# Side-chain choices in a minibinder for the 3-isopropylmalate dehydratase small subunit

The surface covered by the binder was mostly helical, with exposed hydrophobic side chains lying among arginines and lysines. It belonged to the small subunit of 3-isopropylmalate dehydratase from Heliobacterium modesticaldum. All structures and binding effects described here were computed, not measured.

Target sequence: MEFTGRVWKFGKDIDTDAIIPARYLNTTSPEELAKHCMEDADPSFPQKVRKGDIIVADKNFGCGSSREHAPIAIKAAGVPCVIAKSFARIFFRNAINIGLPIFECPEAVDGIREGDVVQVNADRGVIFNMTTGQTYTAKALPASMQSIIQAGGLMQYVKTRVAEGK

Starting binder: SNAEERYLERELKDVKLVRRYLKEIIREMEREGTDPDETEMFKEFLVDAKAEIRRLKRQLRELQ

Structure prediction before any mutation:
């Protein structure tokens, strides 16, 4: 899997309310959640985000309460992956569960600016900043978790393995 | 409606399959001495699946 997109950059401690405000959690529609993604962190994001744009954030992305809605909203907004210095454990688990690729790479976060164009090879964990020419390698995910993401989430992963007679 | 009930029954069957798979893979991870943090993440997936099963069963009872 490879992704190419323009970067939206955020700071540290972007919590689940910043990603998808609690006032929108009464819907299960990914399309409706996408309309309000990142609304409280940057009100221009839901208006200007384009399919393929990539979120880059500092430490502790997705902190706060557990909300599967948060990675769902990000994926539904057309963001193919998130790069951060670190992820809150609850967000990490929910992102894997729904098949949203995530990359922990402090050096990439330091070297990527708002509006840079980056290419991400999800299979190798390689991040190439096309704007600066710099390349970074993210922390490797365990093979089990990488397989779940590649399948599109935990449910799809299990269904695929059962269909293959695992 | 019958369509909603059939949808929930299929979802429940699917999540029960996920729960069974998670139990099996966690046992294998413990036997093989897989990294404890990785194993703990799968145990957390299992807790989530059990909670989803309870939610789906409740929804089905409310329809039936």
């Amino acid at each position: 899997m490879e992704f190419t997109g323009r970067v939206w950059k955020f700071g540290k401690d972007i919590d689940t309310d910043a990603i998808i405000p609690a006032r929108y959690l009464n819907t299960t529609s990914p399309e409706e959640l996408a309309k309000h993604c990142m609304e409280d962190a940057d009100p221009s994001f839901p208006q200007k985000v384009r399919k393929g744009d990539i979120i880059v954030a500092d430490k502790n992305f997705g902190c706060g309460s557990s909300r599967e809605h948060a990675p769902i909203a990000i994926k539904a907004a057309g963001v193919p992956c998130v790069i951060a210095k670190s992820f809150a454990r609850i967000f990490f688990r929910n992102a894997i569960n729904i098949g949203l690729p995530i990359f922990e790479c402090p050096e990439a976060v330091d070297g990527i600016r708002e509006g840079d164009v980056v290419q991400v090879n999800a299979d190798r964990g390689v991040i190439f900043n096309m704007t600066t020419g710099q390349t970074y390698t993210a922390k490797a995910l365990p093979a089990s978790m990488q397989s779940i993401i590649q399948a599109g989430g935990l449910m799809q992963y299990v269904k695929t393995r059962v269909a293959e007679g695992k | 409606s019958n369509a909603e009930e059939r949808y929930l029954e299929r979802e429940l069957k699917d999540v029960k399959l996920v729960r069974r798979y998670l139990k099996e893979i966690i046992r294998e991870m413990e036997r093989e001495g897989t990294d404890p943090d990785e194993t703990e993440m799968f145990k957390e997936f299992l807790v989530d699946a059990k909670a989803e099963i309870r939610r789906l069963k409740r929804q089905l009872r409310e329809l039936q």

The binder had 64 residues, so every higher residue number below belongs to the target. Binder helix 1 lay along the target from L154 to K166. Helix 2 covered the stretches from R89 to N97 and from P142 to I148. A script chose the changes, and each variant was made from and compared with the best design so far, the incumbent.

## E40Q + F45L

With E40Q + F45L, the modelled interaction became much weaker, and the starting design stayed. Both changes lay in helix 2, where position 40 only grazed target R89 either way. Leucine kept the contacts of F45 with R93, N97 and L154 but lost I96. That loss may have mattered because no other binder residue covered I96.

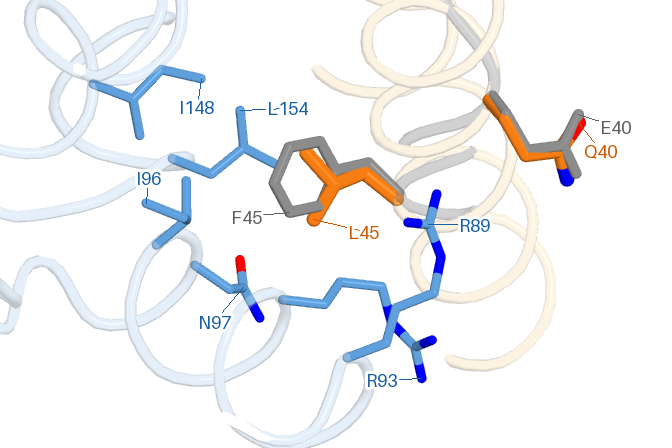
F45L and E40Q near target R89, R93, I96 and N97, with old side chains in gray, new ones in orange and target residues in blue. In every panel, a dashed line is a polar contact in that particular model; a bond that most other predictions lack is treated as absent in the text.

## V18M + D37Y

V18M + D37Y slightly weakened the modelled interaction and was dropped. In helix 1, methionine retained target L154 and M155 but missed V158. In helix 2, tyrosine rested against R89, where aspartate had formed a salt bridge. Either loss could have outweighed the new contacts made by binder Y21 and I25.

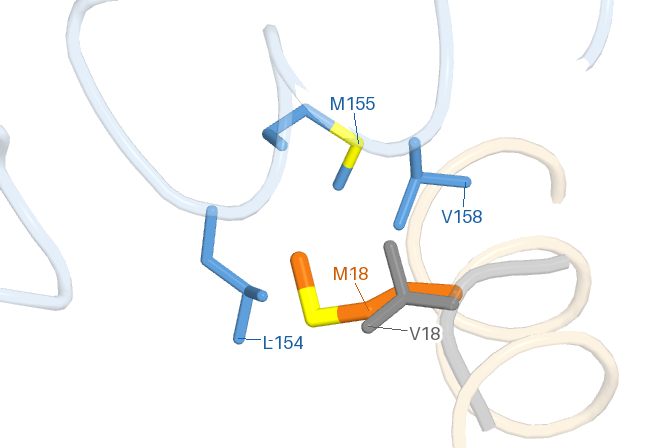
V18M beside target L154, M155 and V158.

## V18S + E24W

V18S + E24W gave a weaker modelled interaction, leaving the incumbent in place. Small, polar serine only brushed the hydrophobic patch that valine had covered. Tryptophan in helix 1 leaned on target K166 but could not reproduce glutamate's salt bridge, and the bridge from D37 to R89 also disappeared. Poorer burial and lost charge pairing probably both contributed.

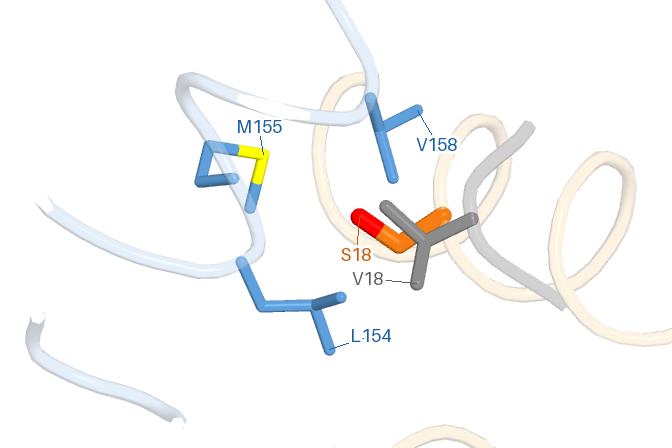
V18S with target L154, M155 and V158.

## M41F + A49Y

After M41F + A49Y, the modelled interaction grew stronger, and this variant became the incumbent. At position 41, phenylalanine kept target F92, R93 and M145 while trading R89 for I96. Farther along helix 2, alanine had made no lasting contact, whereas tyrosine hydrogen-bonded to N97 and lay against both N97 and L154. The rings plausibly buried more hydrophobic surface, though their shares could not be separated.

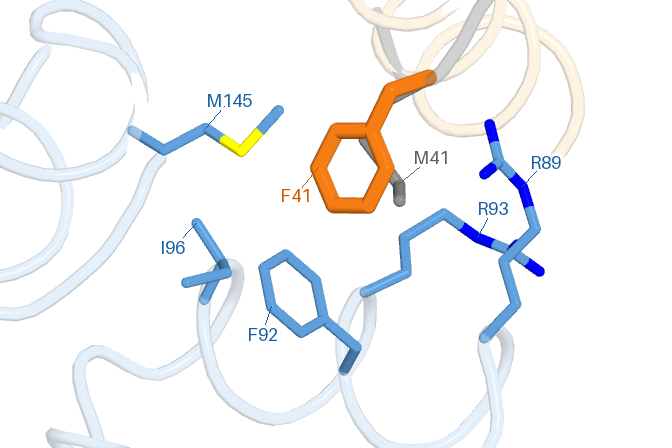
M41F among target R89, F92, R93, I96 and M145.

## M29Q + E38I

M29Q + E38I left the modelled interaction about the same and was not kept. Position 29 in helix 1 lost a faint contact with target S144. Isoleucine in helix 2 stayed against P142 but lacked glutamate's hydrogen bond to S144. New salt bridges from binder E28 to R161 and K166 may have offset losses here and elsewhere.

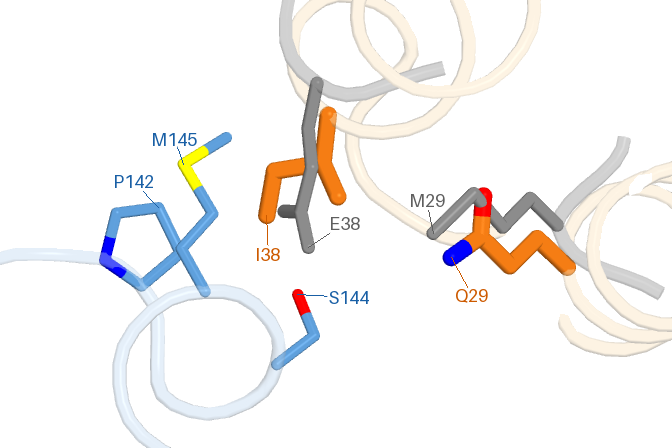
E38I and M29Q near target P142, S144 and M145.

## L17E + E52K

L17E + E52K made the modelled interaction slightly stronger, and both changes were carried forward. Glutamate in helix 1 largely gave up leucine's contacts with target V158 and V162. In helix 2, the previously unengaged position 52 gained a salt bridge to target E68. This complementary charge may have more than repaid the lost hydrophobic contact.

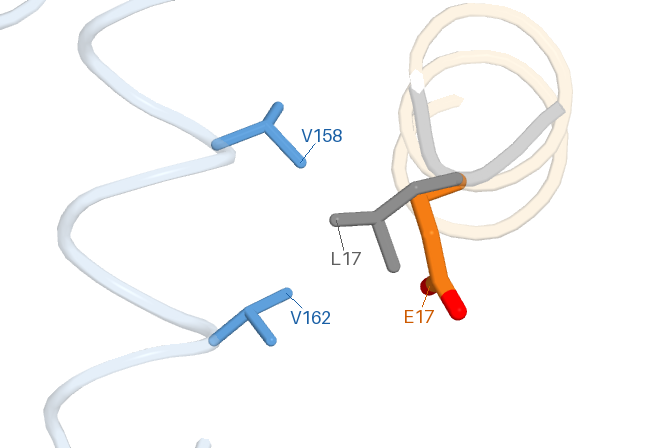
L17E beside target V158 and V162.

## E5M + E40Q + F45L

The variant E5M + E40Q + F45L strengthened the modelled interaction and took over as incumbent. Position 5 in helix 1 made no persistent target contact before or after, and position 40 still only skimmed R89. L45 kept R93 and N97 but lost I96 and L154.

These contacts did not explain the gain. E40Q + F45L had been very costly in the starting design, but F41 now covered I96 and Y49 covered L154, perhaps making a ring at 45 redundant. A contribution from E5M could not be excluded.

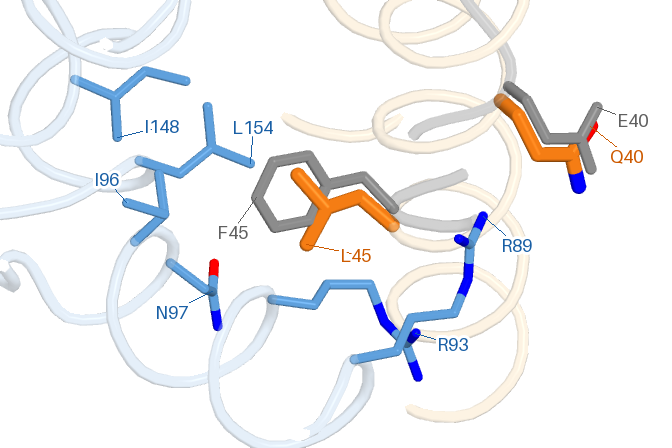
F45L and E40Q with target R89, R93, I96, N97 and L154.

## F41M + L45W + Y49A

Under F41M + L45W + Y49A, the modelled interaction weakened sharply, so the incumbent stood. Methionine lost target I96, alanine gave up N97 and L154, and the K52 salt bridge vanished. Tryptophan added contacts with I96, I148 and L154 and a hydrogen bond to the R93 backbone. Apparently, one large central ring could not replace the two flanking it.

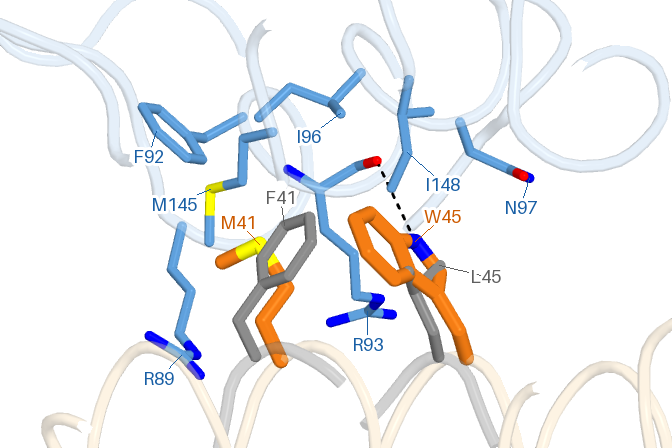
F41M and L45W among target F92, R93, I96, N97, M145 and I148.

## D14Y + F41D

D14Y + F41D produced a much weaker modelled interaction and was discarded. Tyrosine in helix 1 still touched target M155 and K159, without aspartate's salt bridge to the lysine. D41 paired with R89 but abandoned all of phenylalanine's partners. A charge pair was probably a poor exchange for covering F92, I96 and M145, although either change could have hurt.

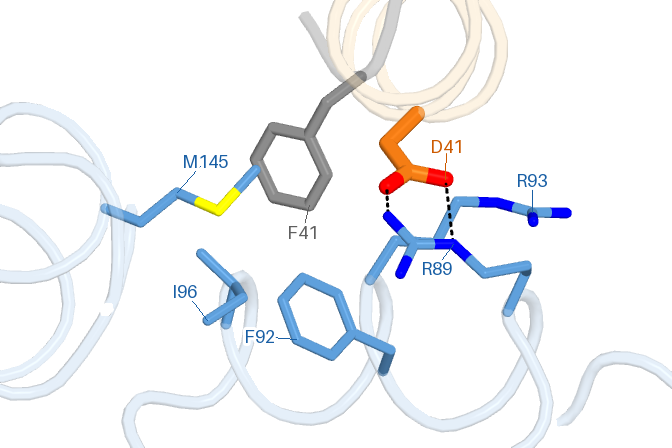
F41D with target R89, F92, R93, I96 and M145.

## F42S + K52R

For F42S + K52R, the modelled interaction was far weaker, and neither change was retained. Serine in helix 2 lost the ring's contacts with target S144 and I148, and nearby binder E38 let go of P142 and S144. Arginine, although still positive, lost the E68 salt bridge and merely brushed M155. The cost may therefore have come from both ends of this helix's footprint.

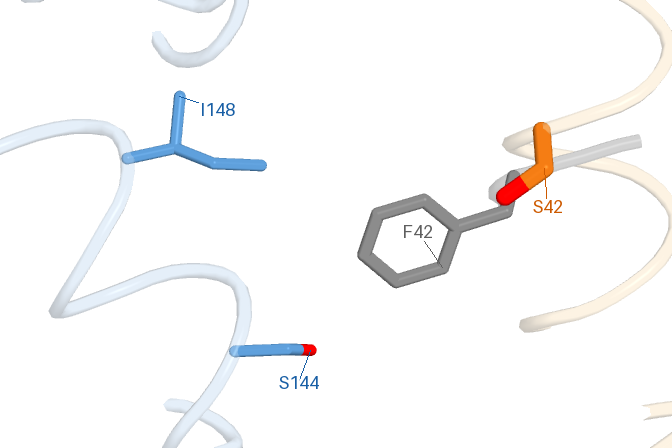
F42S beside target S144 and I148.

## I25A + R55K

I25A + R55K made no appreciable difference to the modelled interaction, and the incumbent remained. Neither position 25 in helix 1 nor 55 in helix 2 consistently touched the target, before or after, which likely explained the tolerance.

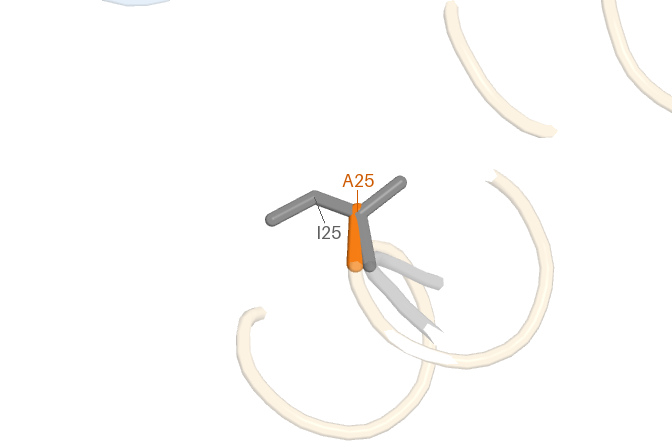
I25A, with no target residue near enough to be drawn.

## Y21W + Y49A + R55S

Y21W + Y49A + R55S greatly weakened the modelled interaction and was set aside. Tryptophan in helix 1 kept target Y157 and V158 but lost L154 and R161. Alanine again removed the N97 hydrogen bond and the contact with L154, while position 55 stayed unengaged. Binder L22 also left L154, so exposure of that leucine was a plausible cause.

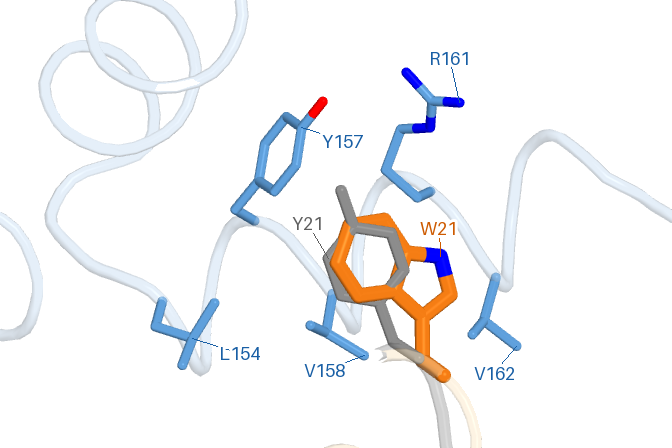
Y21W among target L154, Y157, V158, R161 and V162.

## R10Q + F41M + Y49K

With R10Q + F41M + Y49K, the modelled interaction got weaker, and the incumbent held. Position 10 in helix 1 had no regular target partner in either form. Methionine exchanged I96 for R89, and the K52 salt bridge was lost. Lysine at 49 preserved the hydrogen bond to N97 but not tyrosine's packing against N97 and L154, suggesting that the ring offered more than a polar tip.

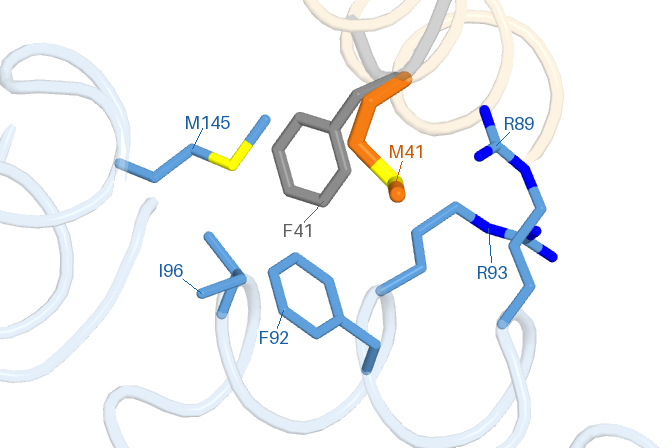
F41M near target R89, F92, R93, I96 and M145.

## V18W + E44D

V18W + E44D left the modelled interaction far weaker and was not adopted. The binder could not be placed reliably, so its new contacts were unknown. Tryptophan may have crowded valine's site against target L154, M155 and V158, or the shorter aspartate may have fallen short of glutamate's salt-bridge partners, R89 and R93.

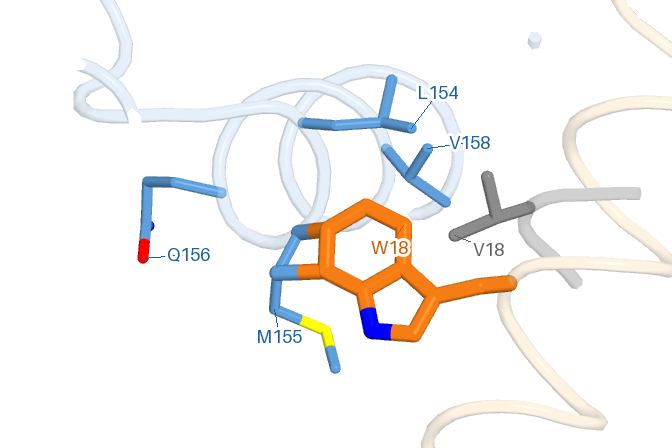
V18W with target L154, M155, Q156 and V158.

## The resulting design

The best design overall carried E5M + L17E + E40Q + M41F + F45L + A49Y + E52K. Its modelled interaction was much stronger than that of the starting binder, and its interface was predicted with confidence.

Final sequence: SNAEMRYLERELKDVKEVRRYLKEIIREMEREGTDPDETQFFKELLVDYKAKIRRLKRQLRELQ

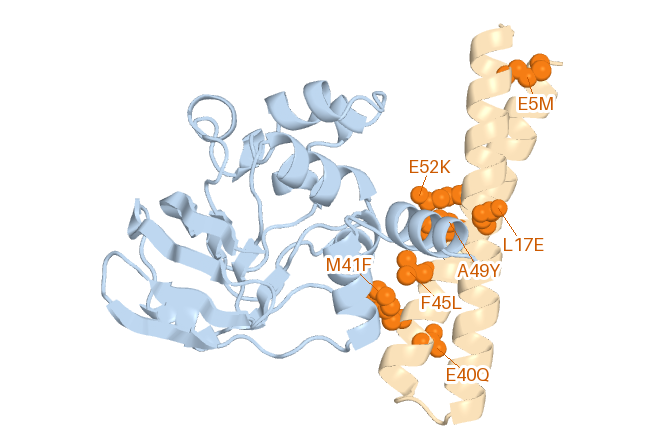
The final complex, with the target in pale blue, the binder in pale orange and side chains that differ from the start as orange spheres.

## What the predictions favored

On binder helix 2, the predictions favored aromatic side chains: F41 against target F92, I96 and M145, F42 against S144 and I148, and Y49 against N97 and L154. Leucine sufficed at 45 with those rings present. Around them, acidic E44 and D48 paired with target arginines, K52 paired with E68, and E38 supplied an apparently dispensable hydrogen bond.

On helix 1, they favored compact, hydrophobic V18, aromatic Y21 and aliphatic L22 over the target patch around L154, with acidic D14 beside K159.

Predicted binding suffered in variants that removed the rings at 41, 42 or 49, put serine or a bulkier residue at 18, or introduced tryptophan at 21 or 45. Even the charge-preserving K52R and E44D warranted caution. Because changes always came in groups, each preference remained an inference.